Researcher: The target is a CAP-Gly domain-containing protein from Piromyces: MASRKRLSSMSSTSSNNEEIPINSIVKVKSTGLEGILLYAGKTDFKDGIWYGIRLFNEGQGKNNGSVNGVYYFDCPPNSGVFVLRKNIELIEAYNPAPVVNQFTPPQSPYGIT

The starting nanobody, numbered sequentially like the target: QVQLQESGGGLVQAGGSLRLSCAASGNISGGNLTGWYRQAPGKERELVAGITPRGRELYADSVKGRFTISRDNAKNTVYLQMNSLKPEDTAVYYCAVVGPRVVGPNGFPFYWGQGTQVTVSS

In silico complex, binder last:
């Protein structure tokens, strides 16, 4: 993996130098709730950079990944939260180098049929 | 697609132990979290224990020190050892795989088993 080369490809996203990769496992510090980071960016409901998390425990969140009709990420009802970066603890960074055999079969239902 | 089958549930007296097994058809090591959820009557499904791709173990506070999750990648199987069981552990236990985020109308990959009943008598 050419990490130096990624400098040229993703280095221009310097706002993300300290960013947690999407799909990482994280904890919300204030509540101790854990989940998967699925969004990082600006939102229509508040100023600042917000982090959208699908909580592992359904029903403990505040949204379904959309707020006031604006879509940000997919999650079950009442299972998403948006928090600021300072309220996030990284548990395990997402590794984009997948294993040889995935859990999705060849006819993956996502986006195919 | 991944299919998950739980086994090892049953009736046990308080203070007893059970070991749940979850056999997967397909590779579960590519998911973000593999683990066990439980749902008691009238309650929402909660994560009991999970194991990450790098082997970090996550536990609900209510089971820490009593339950242990483990994974055997060669057998494509995840285990939950439940010790010092209490009546409040009575629930249907589900094996689950929470996969990486995927783009599209399907939303997000989440695979569940059929569940296995654990009943802890006082």

Modeller: All structures and binding effects here are computed, so they are plausible guesses rather than measurements.

Researcher: Does p.Gly30Ile with p.Val98Ala compromise recognition of the target?

Modeller: Yes, predicted recognition is badly compromised, and no reliable pose emerges. Binder Gly30 in CDR1 has no stable contact, while Val98 in CDR3 rests against target Ile36. Alanine may be too short for that hydrophobic contact, but either edit could be responsible.

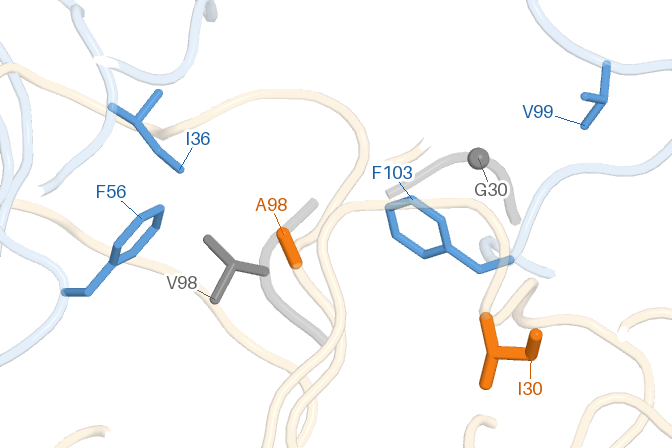
Edits p.Gly30Ile and p.Val98Ala on the earlier pose, with old side chains gray, new ones orange, and target residues, including Ile36 and Phe56, blue. Dashes in these pictures mark polar contacts in a single prediction; the discussion ignores those that don't recur across predictions.

Researcher: I'm considering ordering p.Asn32Ser. Does it bind better or worse than the running best?

Modeller: Neither; predicted binding is about the same. CDR1's Asn32 hydrogen-bonds to the backbone of target Asn23, whereas serine only grazes Asn23, Ile25 and Ile36. That bond seems dispensable, though a shifted pose also brings binder Glu44 against target Gly59.

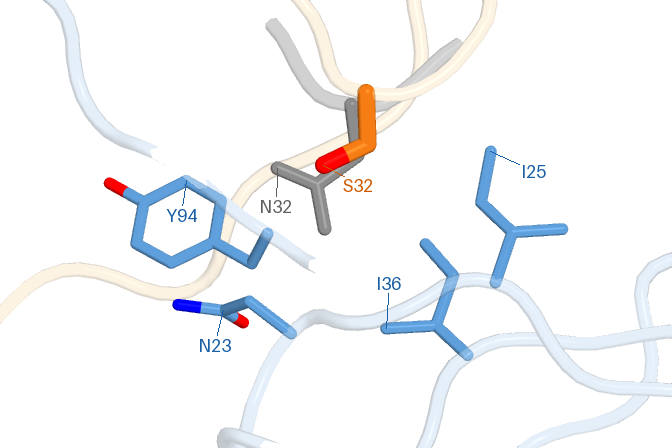
Edit p.Asn32Ser near target Asn23, Ile25 and Ile36.

Researcher: What does p.Asn27Gly do to binding?

Modeller: Decline, as predicted. This CDR1 asparagine only brushes target Gln102, and glycine makes no lasting contact. The binder moves, separating its Pro100 from target Tyr94 and its Phe108 from target Arg54, so the effect may be indirect.

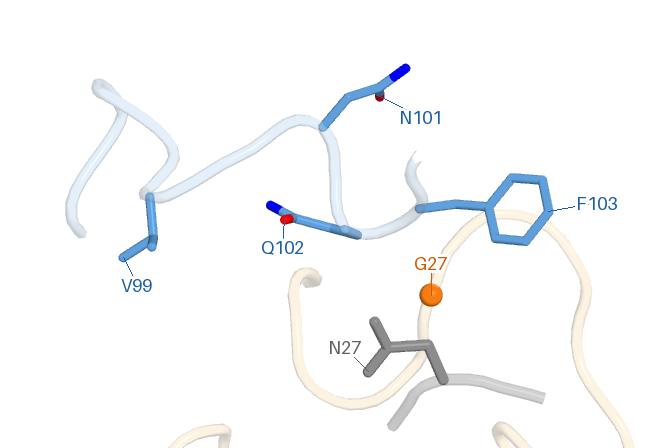
Edit p.Asn27Gly near target Gln102.

Researcher: Do p.Gly31Ser, p.Phe108Gly and p.Phe110Tyr together compromise recognition?

Modeller: No, predicted recognition is essentially unaffected. CDR1 position 31 stays out of contact. In CDR3, both phenylalanines give up their packing against target Arg54, and binder Leu47 and Pro100 lose contacts too. A new salt bridge from binder Arg56 to target Glu34 may compensate.

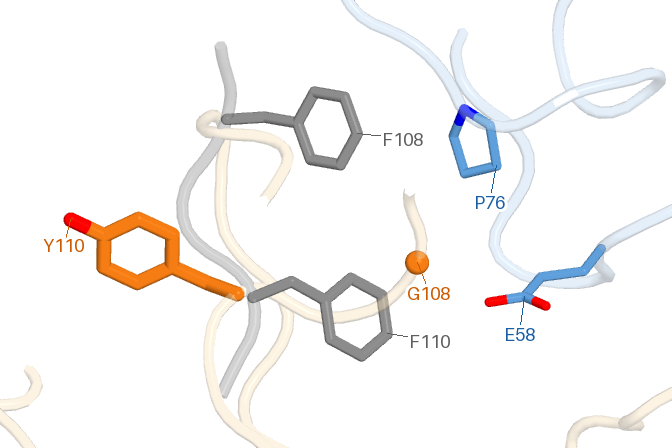
Edits p.Phe108Gly and p.Phe110Tyr near target Glu58 and Pro76, with the old binder on the new pose.

Researcher: Would p.Asn27Phe with p.Ser29Met bind better or worse?

Modeller: Worse; predicted binding drops. In CDR1, phenylalanine skims target Gln102 just as asparagine does, and methionine loses serine's faint touch on target Val99. The pose shifts, costing binder Asn32 its hydrogen bond and Phe108 its hold on target Arg54. Both mutants replacing Asn27 decline, hinting that it supports the loop's shape.

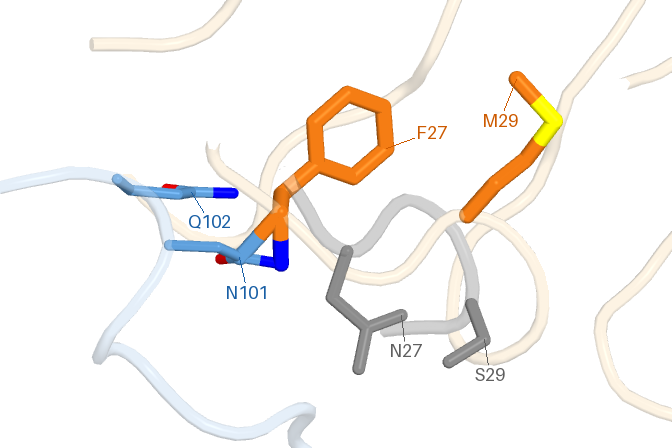
Edits p.Asn27Phe and p.Ser29Met near target Asn101 and Gln102, with the old binder on the new pose.

Researcher: How would you sum up p.Ser29Thr, p.Arg54Trp and p.Arg101Lys combined?

Modeller: A steep predicted decline, with no credible pose. Binder Ser29 and CDR3's Arg101 make only glancing contacts, but CDR2's Arg54 packs against target Glu92 and hydrogen-bonds to it through its own backbone. Bulky, neutral tryptophan may fit poorly beside that acid, although no mutant tests it alone.

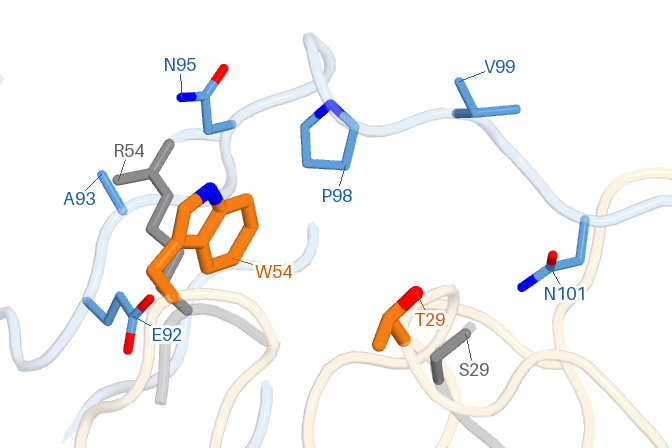
Edits p.Arg54Trp and p.Ser29Thr near target Glu92 and Val99.

Researcher: Does p.Val102Leu compromise recognition?

Modeller: Yes, predicted recognition suffers. Neither side chain at this CDR3 position steadily touches the target. As the pose shifts, binder Asn32 settles against target Asn23 and Phe108 leaves target Arg54, but these contacts don't clearly explain the drop.

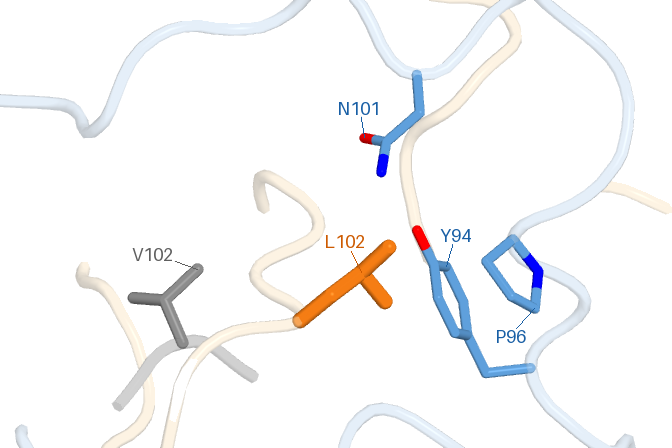
Edit p.Val102Leu near target Tyr94 and Pro96, with the old binder on the new pose.

Researcher: If I order p.Asn32Ile with p.Phe108Thr, should I expect better or worse binding?

Modeller: Better; predicted binding improves, and this becomes the running best. Binder Ile32 trades a hydrogen bond for packing against target Asn23, Ile25 and Tyr94, a largely nonpolar patch that plausibly suits it. Thr108 gives up target Arg54 and Pro76, only brushing Asn23 and Leu38. The repositioned binder adds hydrogen bonds from its Arg45 and Arg101 to the backbones of target Glu58 and Leu38, respectively. Neither edit can take sole credit.

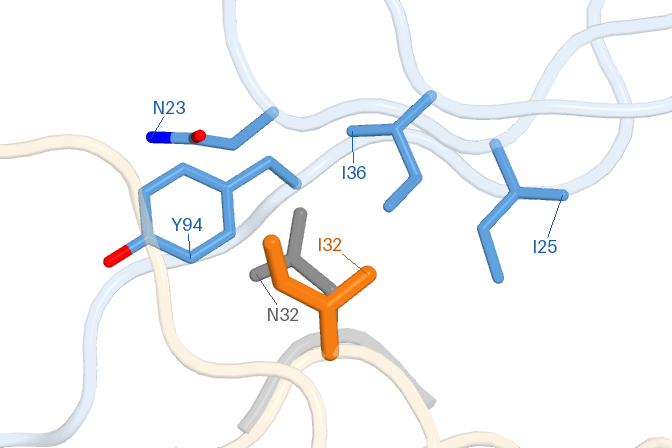
Edit p.Asn32Ile near target Asn23, Ile25 and Tyr94.

Researcher: What is the effect of adding p.Gly30Val?

Modeller: None, by prediction, so glycine stays. Neither residue holds a target contact. Tolerance of a branched side chain here casts more suspicion on p.Val98Ala in the first mutant.

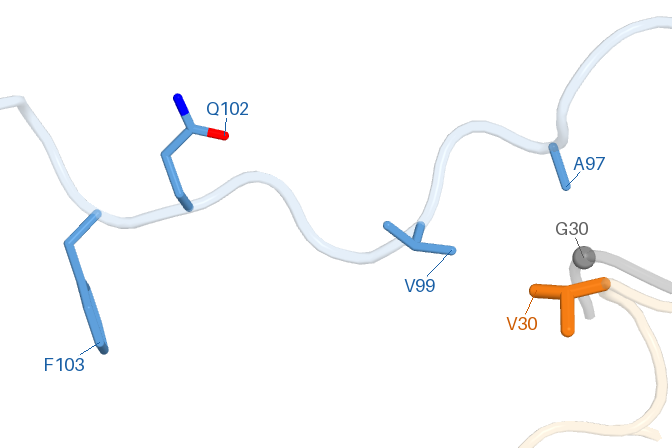
Edit p.Gly30Val near target Val99 and Phe103.

Researcher: Do p.Ile32Met, p.Leu33Thr and p.Asn106Leu together compromise recognition?

Modeller: Yes, severely in the prediction, which yields no dependable pose. The mutant alters both Ile32's packing and the contact of its CDR1 neighbour Leu33 with target Phe56. CDR3's Asn106 only grazes target Asp74. Small, polar threonine may cover Phe56 poorly, but the three effects can't be separated.

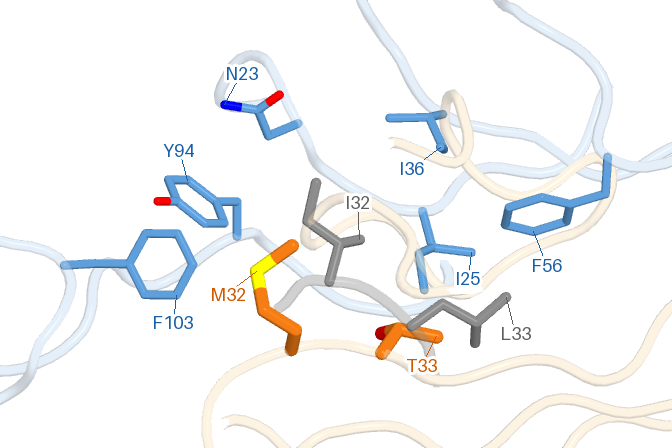
Edits p.Ile32Met and p.Leu33Thr on the earlier pose, near target Ile25 and Phe56.

Researcher: Does p.Asn106Tyr bind better or worse than the running best?

Modeller: Better; modelled binding improves, and the edit is kept. Where asparagine hardly reaches target Asp74, tyrosine lies against target Tyr110 in an adjusted pose. Its broad ring probably supplies packing surface that the small amide lacks.

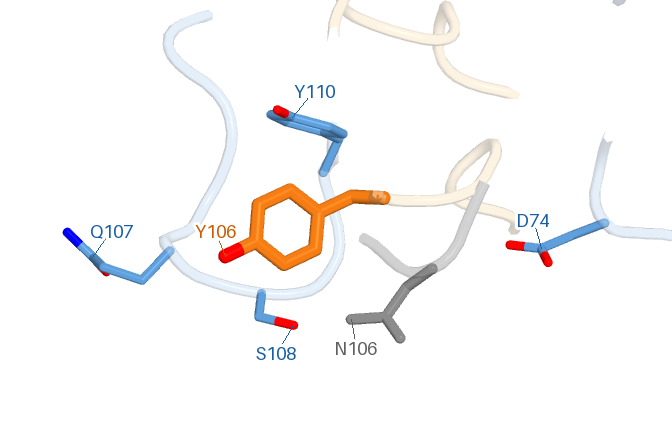
Edit p.Asn106Tyr near target Asp74 and Tyr110.

Researcher: And the consequence of p.Leu33Gly, briefly?

Modeller: A sharp predicted decline, leaving no trustworthy pose. Glycine removes the side chain that covers target Phe56 and may loosen CDR1. Together with the threonine mutant, this suggests the position needs hydrophobic bulk.

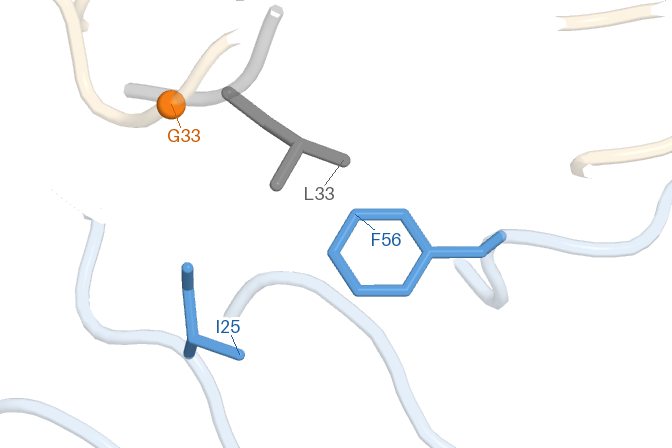
Edit p.Leu33Gly near target Ile25 and Phe56.

Researcher: Do p.Gly31Leu, p.Gly99Phe and p.Phe110Asp together compromise recognition?

Modeller: Yes, predicted recognition weakens. Asp110 replaces packing on target Arg54 with a salt bridge, while Leu31 and CDR3's Phe99, like the glycines, find no stable partner. In the shifted pose, binder Ile32 leaves target Asn23 and Ile25 for Ile36, and framework Tyr37 loses its hydrogen bond to target Phe56's backbone. Binder Arg101 also nears the like-charged target Arg54. Replacing flexible glycines may distort the loops.

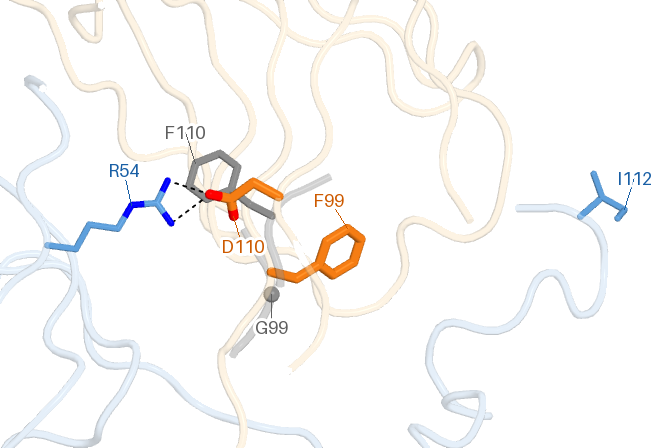
Edits p.Phe110Asp and p.Gly99Phe near target Arg54 and Ile112.

Researcher: Would p.Leu58Tyr bind better or worse?

Modeller: Much worse; predicted binding falls steeply. CDR2's Leu58 packs against target Phe56 in the running best. Tyrosine keeps that contact and adds packing and a hydrogen bond with target Glu34. However, binder Ile32 slips from target Ile25 and Tyr94 toward Ile36, and Tyr37's bond breaks. The larger ring apparently pushes the binder out of position.

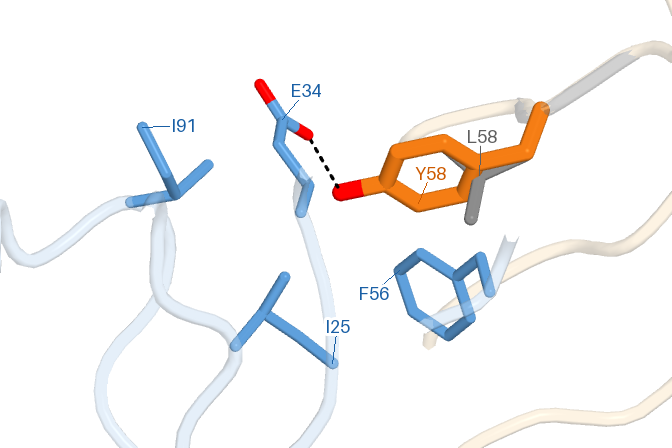
Edit p.Leu58Tyr near target Glu34 and Phe56, with the old binder on the new pose.

Researcher: A verdict on p.Val102Ile's effect on binding?

Modeller: None, as modelled, so valine stays. Neither residue engages the target, and a new hydrogen bond from binder Arg56 to target Ile91's backbone brings no clear gain. Isoleucine branches near the backbone like valine, which might explain why it is tolerated where leucine isn't.

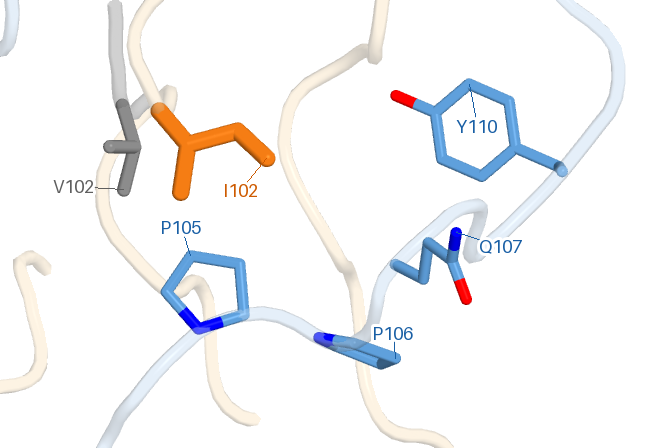
Edit p.Val102Ile near target Pro105 and Tyr110.

Researcher: Do p.Arg56Lys, p.Val98Ile and p.Phe110Asp together compromise recognition?

Modeller: No, predicted recognition improves, and all three are kept. In CDR2, Lys56 only skims target Ile91, where arginine packs. Ile98 retains target Ile36, and Asp110 again pairs with target Arg54. With the pose adjusted, binder Ile32 adds Ile36 and Tyr37 packs against target Phe56, though Arg101 loses several contacts. Fuller hydrophobic packing and charge pairing may both help, but Asp110 also appears in a mutant that declines, and no edit is isolated.

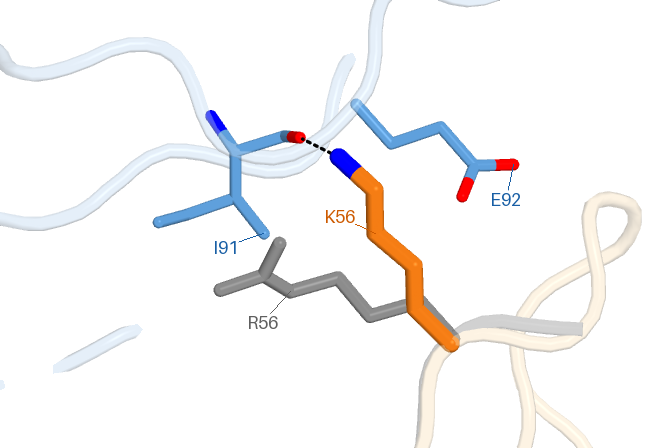
Edit p.Arg56Lys near target Ile91 and Glu92.

Researcher: Which design is best overall?

Modeller: That last mutant, with a confident modelled interface and far better predicted binding than the start. It carries p.Asn32Ile, p.Arg56Lys, p.Val98Ile, p.Asn106Tyr, p.Phe108Thr and p.Phe110Asp: QVQLQESGGGLVQAGGSLRLSCAASGNISGGILTGWYRQAPGKERELVAGITPRGKELYADSVKGRFTISRDNAKNTVYLQMNSLKPEDTAVYYCAVIGPRVVGPYGTPDYWGQGTQVTVSS

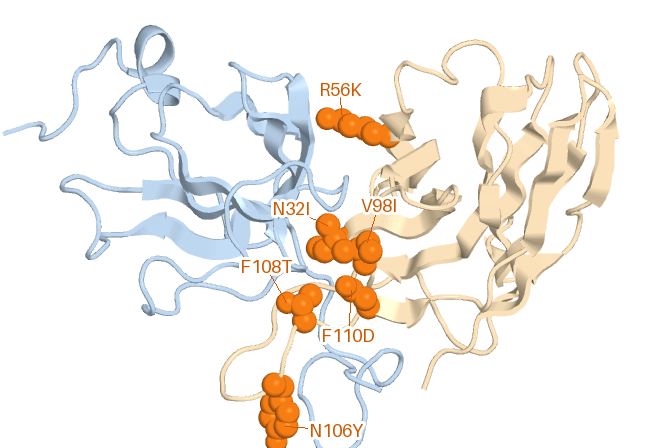
The final complex, with the target pale blue, the binder pale orange and side chains differing from the start as orange spheres.

Researcher: What does this target want from a binder?

Modeller: The predictions favor a hydrophobic centre. Binder Leu33, Tyr37, Leu47 and Leu58 surround target Phe56, while isoleucines at binder positions 32 and 98 cover the patch around target Ile25 and Ile36. An aromatic at binder position 106 helps, and ends up against target Pro109.

Around that centre, the favored design has polar partners: binder Thr52 and Arg54 for target Glu92, and salt bridges from binder Arg45 to target Glu58 and binder Asp110 to target Arg54.

The predictions argue against shrinking binder Leu33 or putting tyrosine at 58 and, less firmly, against shrinking residue 98 or replacing binder Arg54. They also discourage glycine at 27 and leucine at 102, although those positions scarcely meet the target. A new contact appears worthwhile only if the central packing survives.